Q: A tyrosine sits on one of the target's helices, among leucines and isoleucines. What protein is this, and what faces it?

A: It is a bacterial LuxR-family regulatory protein, or one domain of it, paired with a 93-residue minibinder. All structures and outcomes here are computational predictions, untested by experiment.

Q: I'll take these as the starting sequences.

Target: MKAPIAEFSRKYSLSKREQDVLTLLVSRIVNAEEISKRLGISQNTVRIHVKNINTKVGVRSKSEILSTFIGFLGTFYDIPQDLGSDLGIPLPPSARSGVDVVETN

Binder, our initial working design: SEKKRKFAENFFSRLENLAATGSEADRQVARAVMYAFHVLQIESGVESVADLAVKDVIGKLEKLISVVSKRLGKDSPAAQLLEEQLKEIKKLQ

Co-folded model of the target and the binder:
Amino acid sequence: MKAPIAEFSRKYSLSKREQDVLTLLVSRIVNAEEISKRLGISQNTVRIHVKNINTKVGVRSKSEILSTFIGFLGTFYDIPQDLGSDLGIPLPPSARSGVDVVETN
Amino acid sequence: SEKKRKFAENFFSRLENLAATGSEADRQVARAVMYAFHVLQIESGVESVADLAVKDVIGKLEKLISVVSKRLGKDSPAAQLLEEQLKEIKKLQ
């Protein structure tokens, strides 16, 4: 998972600490206290990082960060839509929607 | 466990090799399988593919094999890779 997290972080201009928070979020470690303990930072600092990630990605919640990251993974792996549908994989909509996710950032 | 970690490393190494060297269809399937396991990791709330429950890996492989065999044929490199990995993970039950 390291490479797609790094590329997502580059796309959205996440800081090193924001990338560390994202890494825990994609592992479903979403509790500010647990993130605080894992990273050795205050819970208030965790809340600031999550707010900054939300702002930079253009979403409002940790759940939307995860949904956006999963959509990004489909683009990162360059998976044809028909194959993704056959495998039951949640991919972004057609090539039109892929423009909004792919390389514009 | 160490056995699960070695399974996951070998599995992804084989997928990456197929994605680099296979036919276009096998390359696409290899990337799709890596994506499917990363989504499963996220949905399961684990820190690595190696931390997935053996039963969940088996279930995912069985579904992928069904789809890949229909799409590329059961003798395709992608289908054979998945069948071999299913055999290996079943040893860890």

How do they meet?

A: The binder's second helix lies along that tyrosine, target Y77, and its hydrophobic neighbours. The third helix reaches target D82, D86 and L87. Every substitution is in the binder.

Q: What about I42W with V46T? I42, on the second helix, packs against target M1, F69 and I70; V46, in the following loop, grazes target S27.

A: Predicted binding is reduced. W42 keeps I70 but trades M1 and F69 for target R28 and L66, perhaps because it is too bulky. T46 still only grazes S27.

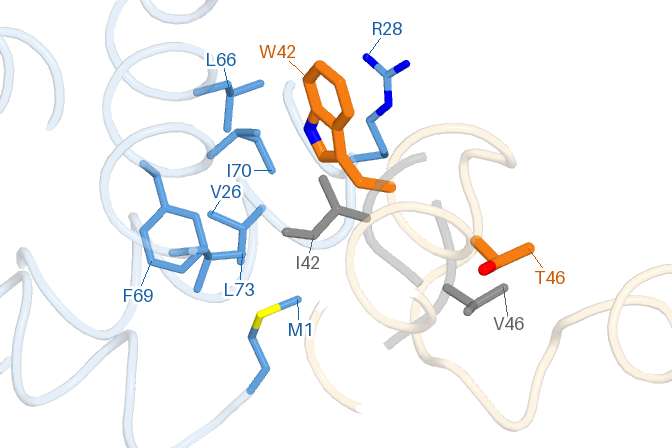
I42W and V46T near target M1, R28, F69 and I70, with old side chains gray, new ones orange and target residues blue. These views use one predicted model apiece and draw its polar contacts as dashes; the text follows the consensus of the predictions, so the two can differ.

Q: And E47D with K63R? Loop residue E47 touches target S27 and forms a salt bridge with target R38; K63, on the third helix, brushes target L87.

A: The predicted effect is negative. D47 loses the bridge and nearly leaves S27, probably for lack of reach. R63 makes no lasting contact.

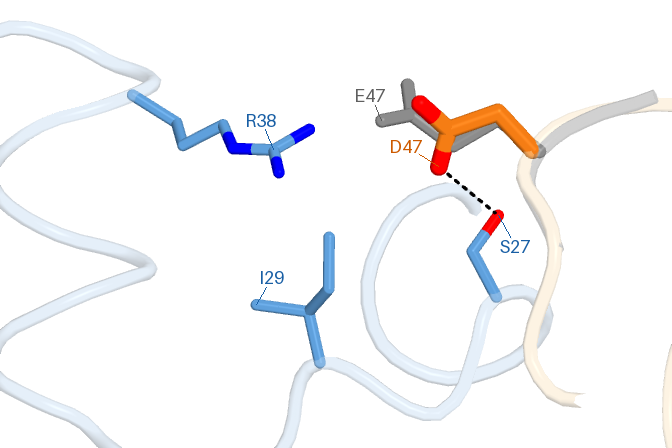
E47D beside target S27, I29 and R38.

Q: Next, R31V with R71M? Second-helix R31 hydrogen-bonds to the backbone of target Y77 and D78; third-helix R71 pairs with target D82 and D86.

A: This mutant has reduced predicted binding. V31 and M71 still pack on target Y77 and L83, respectively, but the polar links vanish. Either loss could be responsible.

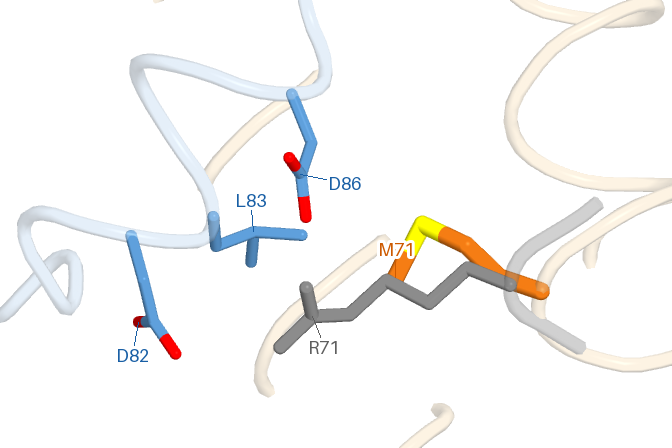
R71M with target D82, L83 and D86.

Q: How about A32I with I42K? Second-helix A32 nestles against target I79 and L83, and I42 against its hydrophobic patch.

A: Predicted binding is sharply reduced, and no reliable arrangement emerges. Crowding at 32 or a charge at 42 might explain it.

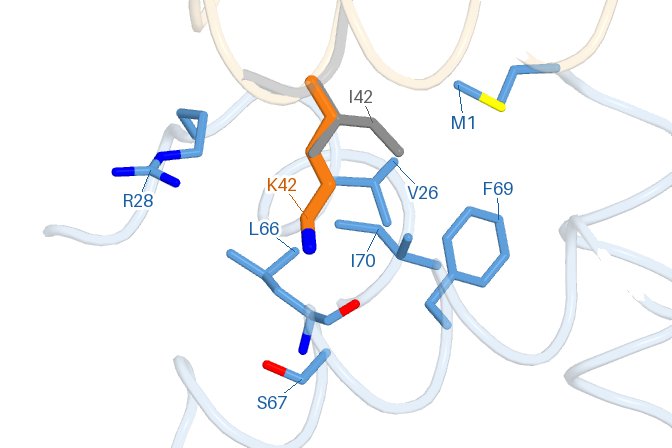
I42K laid onto the earlier pose, near target M1, F69 and I70.

Q: What of H38W with E47N? Second-helix H38 touches target M1 and hydrogen-bonds to Y77; E47 holds its salt bridge.

A: Predicted binding is essentially unchanged. W38 keeps those contacts and adds target P4, I5, V26, F69 and L73. N47 loses the bridge but makes a backbone hydrogen bond with S27. Gains and losses may cancel.

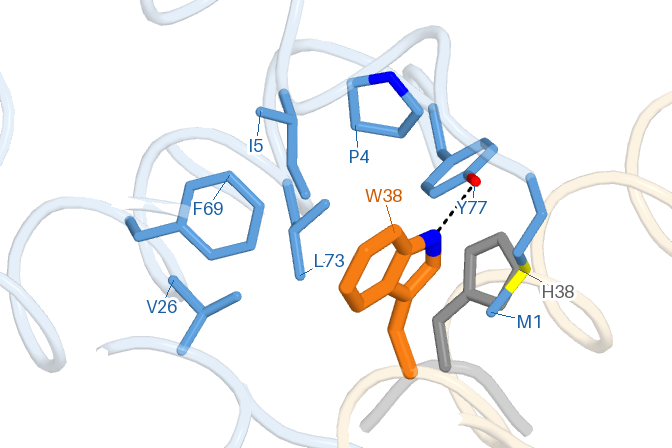
H38W among target M1, P4, F69, L73 and Y77.

Q: And I42S with G45A? I42 covers target F69 and I70, while loop residue G45 skims target S27 and R28.

A: The predicted effect is negative. S42 hydrogen-bonds to target R28, apparently a poor exchange for hydrophobic packing, and A45 has no steady contact.

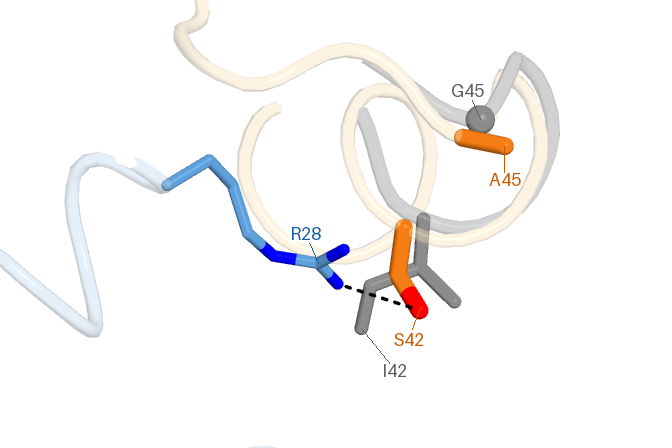
I42S and G45A near target R28, with the old binder laid onto the new pose.

Q: Take Y35W with K63R. Second-helix Y35 packs among target L73, G74, Y77, I79, I89 and L91, hydrogen-bonding to the I70 and P90 backbone. K63 brushes L87.

A: Predicted binding stays about the same. W35 loses the hydrogen bonds but keeps most of the packing, suggesting that the aromatic surface matters more. R63 remains peripheral.

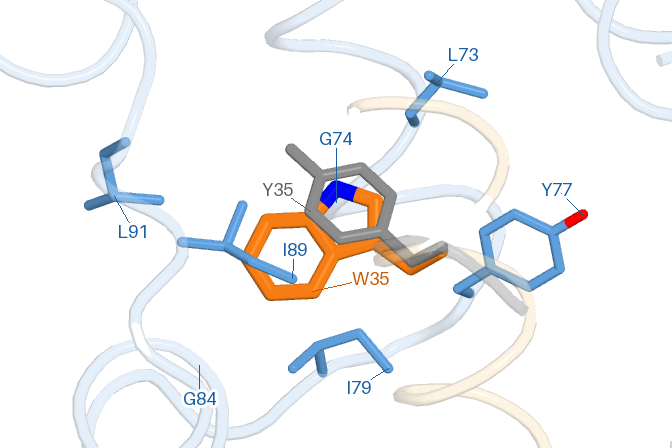
Y35W amid target L73, Y77, I79, I89 and L91.

Q: What happens with R31K and I42D, replacing the backbone-binding arginine and the isoleucine on target F69 and I70?

A: Predicted binding is reduced, and the binder shifts. K31 touches Y77 without hydrogen bonding. D42 bonds to target S67 and keeps I70, but its charge probably suits this greasy patch poorly.

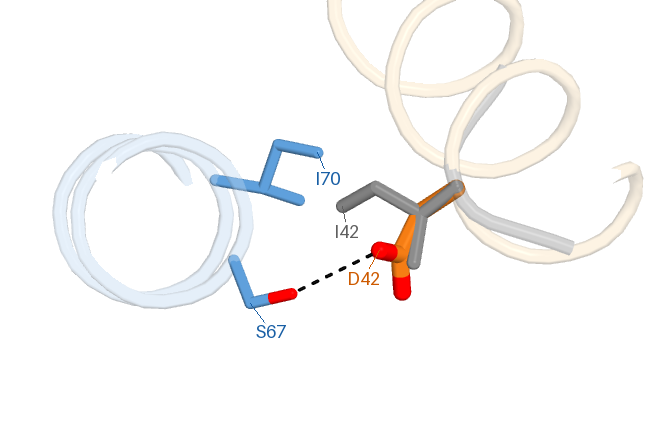
I42D by target S67 and I70, with the old binder laid onto the new pose.

Q: And R31P with I42F, replacing those same contacts?

A: The predicted effect is strongly negative, with no dependable docking. Proline tends to disrupt helices, and phenylalanine may be too large; their effects cannot be separated.

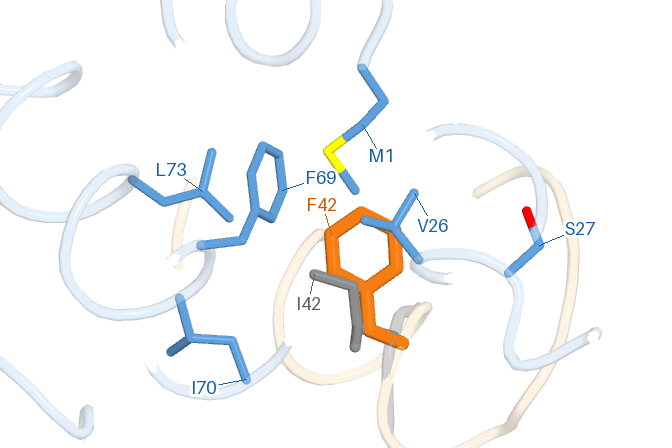
I42F laid onto the earlier pose, near target M1, V26, F69 and I70.

Q: How does E47D fare with V67I? E47 pairs with target R38; third-helix V67 rests on target D86 and L87.

A: Predicted binding is reduced. I67 keeps the same partners, while D47 again retreats from S27 and R38, making it the likelier cause.

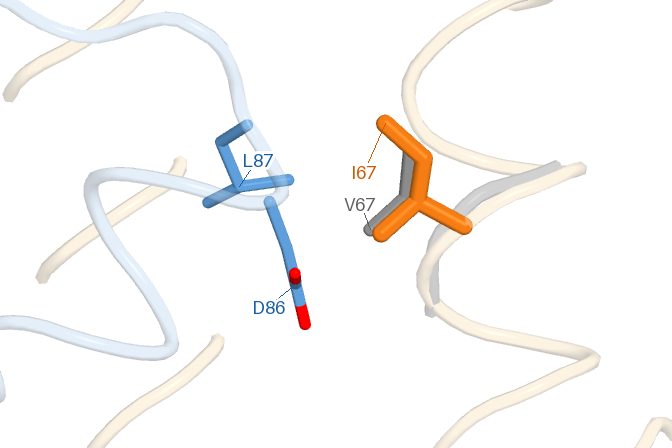
V67I against target D86 and L87.

Q: Consider E47Q with L64A. E47 touches target S27 and R38, and third-helix L64 packs on L87.

A: The predicted effect is roughly neutral. Q47 forms no salt bridge but packs on target S27 and I29, so staying in contact may matter more than charge. A64 scarcely reaches L87.

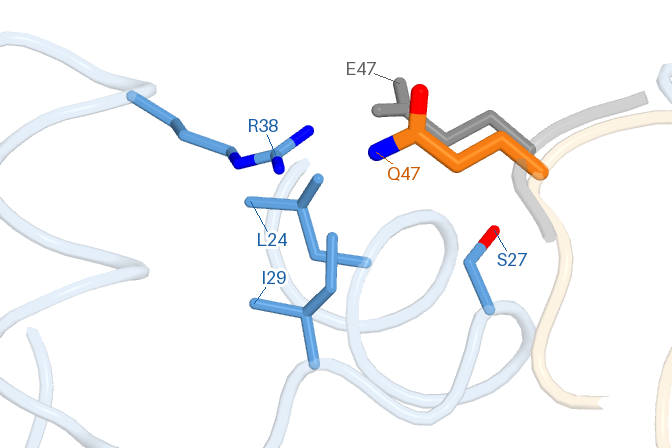
E47Q near target L24, S27, I29 and R38.

Q: Now Y35W with I42N? The old residues pack around target Y77 and F69, respectively.

A: Predicted binding is greatly reduced, leaving no trustworthy pose. Since W35 is tolerated alongside R63, suspicion falls on polar N42.

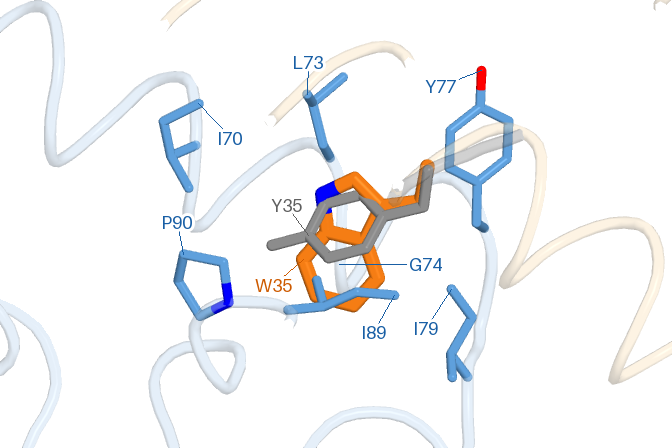
Y35W with target I70, L73, Y77, I79 and I89.

Q: And I42N with R71Q, changing the contacts with target F69 and I70 and with the aspartate pair?

A: Again the predicted effect is strongly negative, and the binder's placement is uncertain. N42 is the shared substitution, which suggests this patch needs a nonpolar partner.

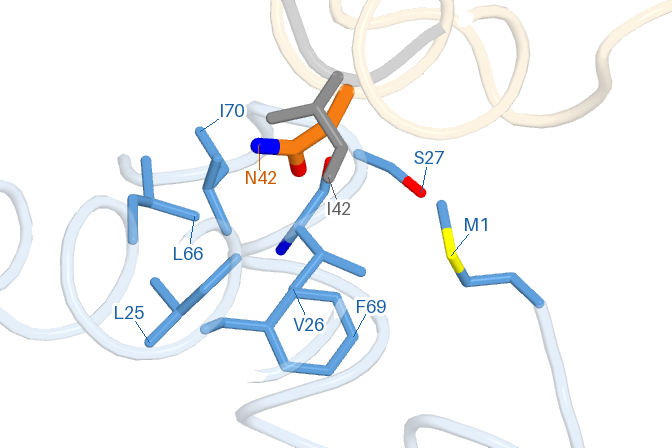
I42N laid onto the earlier pose, near target M1, V26, F69 and I70.

Q: What about Q28L with R31E? The binder's Q28, on the second helix, rests on target P80; R31 binds the Y77 and D78 backbone.

A: Predicted binding is reduced, without a convincing pose. Glutamate cannot donate arginine's hydrogen bonds and might repel target D78, though L28 could contribute.

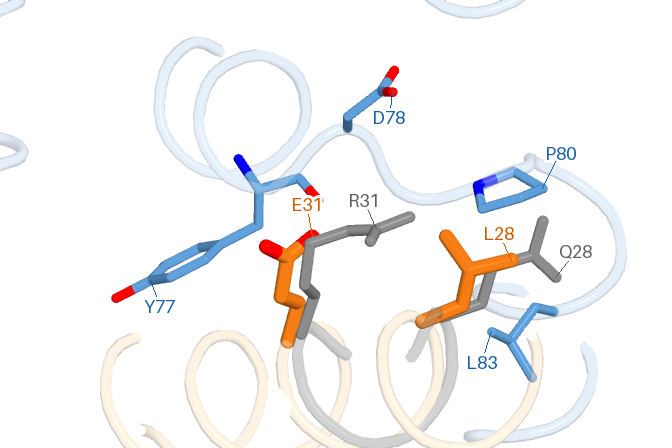
R31E and Q28L near target Y77, D78, P80 and L83.

Q: Then E9D with L64A? E9, on the first helix, has no steady target contact; L64 leans on L87.

A: Predicted binding is improved, and this becomes the working design. D9 stays off the interface and A64 just grazes L87. Binder Y35 swaps its backbone hydrogen bond from target P90 to G74, and binder K60 bonds to L87's backbone. Those changes also accompany the neutral E47Q and L64A mutant, so they don't explain the gain.

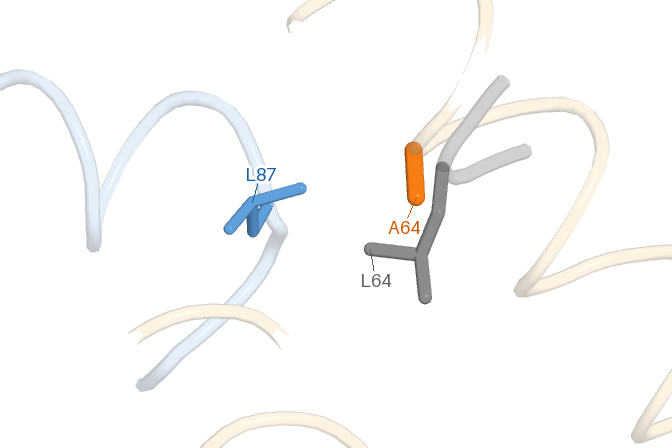
L64A beside target L87.

Q: On that design, S13A with V39L? First-helix S13 makes no regular contact; second-helix V39 packs on target P90.

A: The predicted effect is strongly positive, and both substitutions join the working design. L39 packs on target I89, binder V29 regains target L83, and R71 adds a hydrogen bond to D82's backbone. Leucine may fill the hydrophobic space better, while A13, still away from the target, may stabilize its helix. Neither is tested alone.

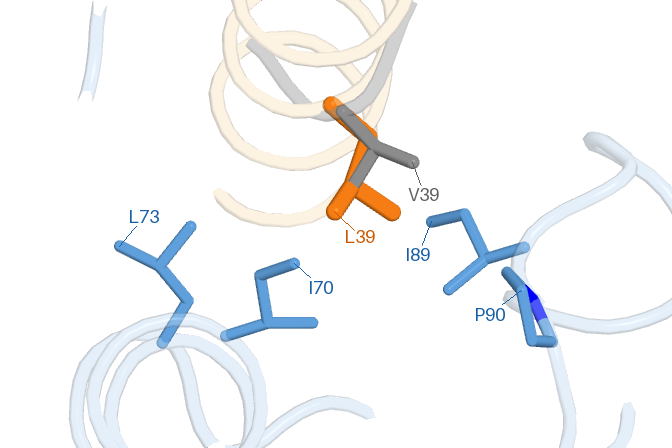
V39L among target I70, L73, I89 and P90.

Q: What of G45A with R71Q? G45 skims target S27 and R28; R71 forms salt bridges with D82 and D86.

A: Predicted binding is about unchanged, so the working design stands. A45 packs on target R28, and Q71 hydrogen-bonds to D86. The bridges seem dispensable in this combination.

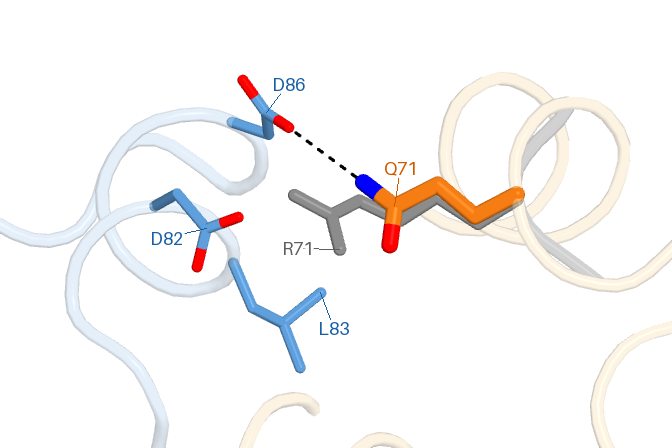
R71Q facing target D82, L83 and D86.

Q: And R31Y with E43Q? R31 packs on Y77 and bonds to its backbone; second-helix E43 lightly touches target R28.

A: Predicted binding is markedly reduced. Y31 keeps the packing without the hydrogen bond, Q43 loses contact, and binder Y35 loses its bond to G74. As with other replacements of R31, the missing backbone bond is a plausible cause.

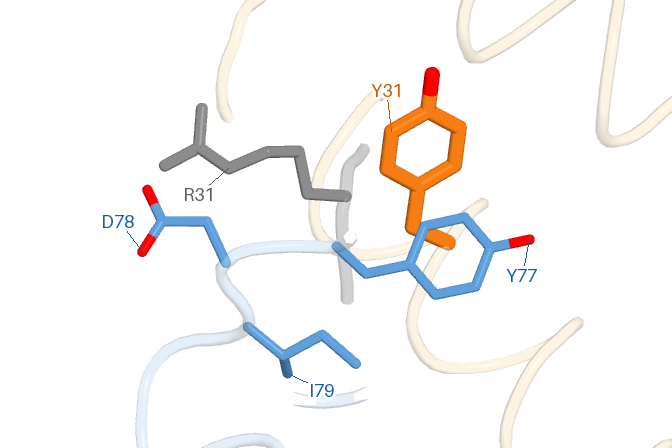
R31Y near target Y77, D78 and I79.

Q: Which design is best overall?

A: The one carrying E9D, S13A, V39L and L64A, with a confidently modelled interface and predicted binding far above the start.

Its sequence: SEKKRKFADNFFARLENLAATGSEADRQVARAVMYAFHLLQIESGVESVADLAVKDVIGKLEKAISVVSKRLGKDSPAAQLLEEQLKEIKKLQ

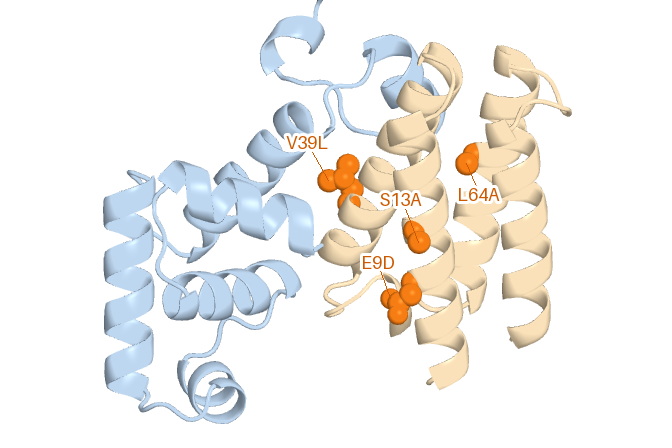
The final complex, with the target pale blue, the binder pale orange and side chains that differ from the start as orange spheres.

Q: So what does this target want from a binder?

A: The predictions favor a largely hydrophobic helix face: an aromatic at binder position 35 beside target Y77, leucine at 39 against I89, and isoleucine at 42 on F69 and I70. Alanine fits at 32, and histidine or tryptophan at 38. They also favor arginine at 31, bonding to Y77's backbone.

The edges look more forgiving: glutamate, glutamine or asparagine at 47, alanine at 64, and arginine or glutamine at 71. Substitutions all come in pairs, so individual blame is inferred, but the predictions argue against replacing R31, placing aspartate at 47, or putting polar, charged or aromatic side chains at 42.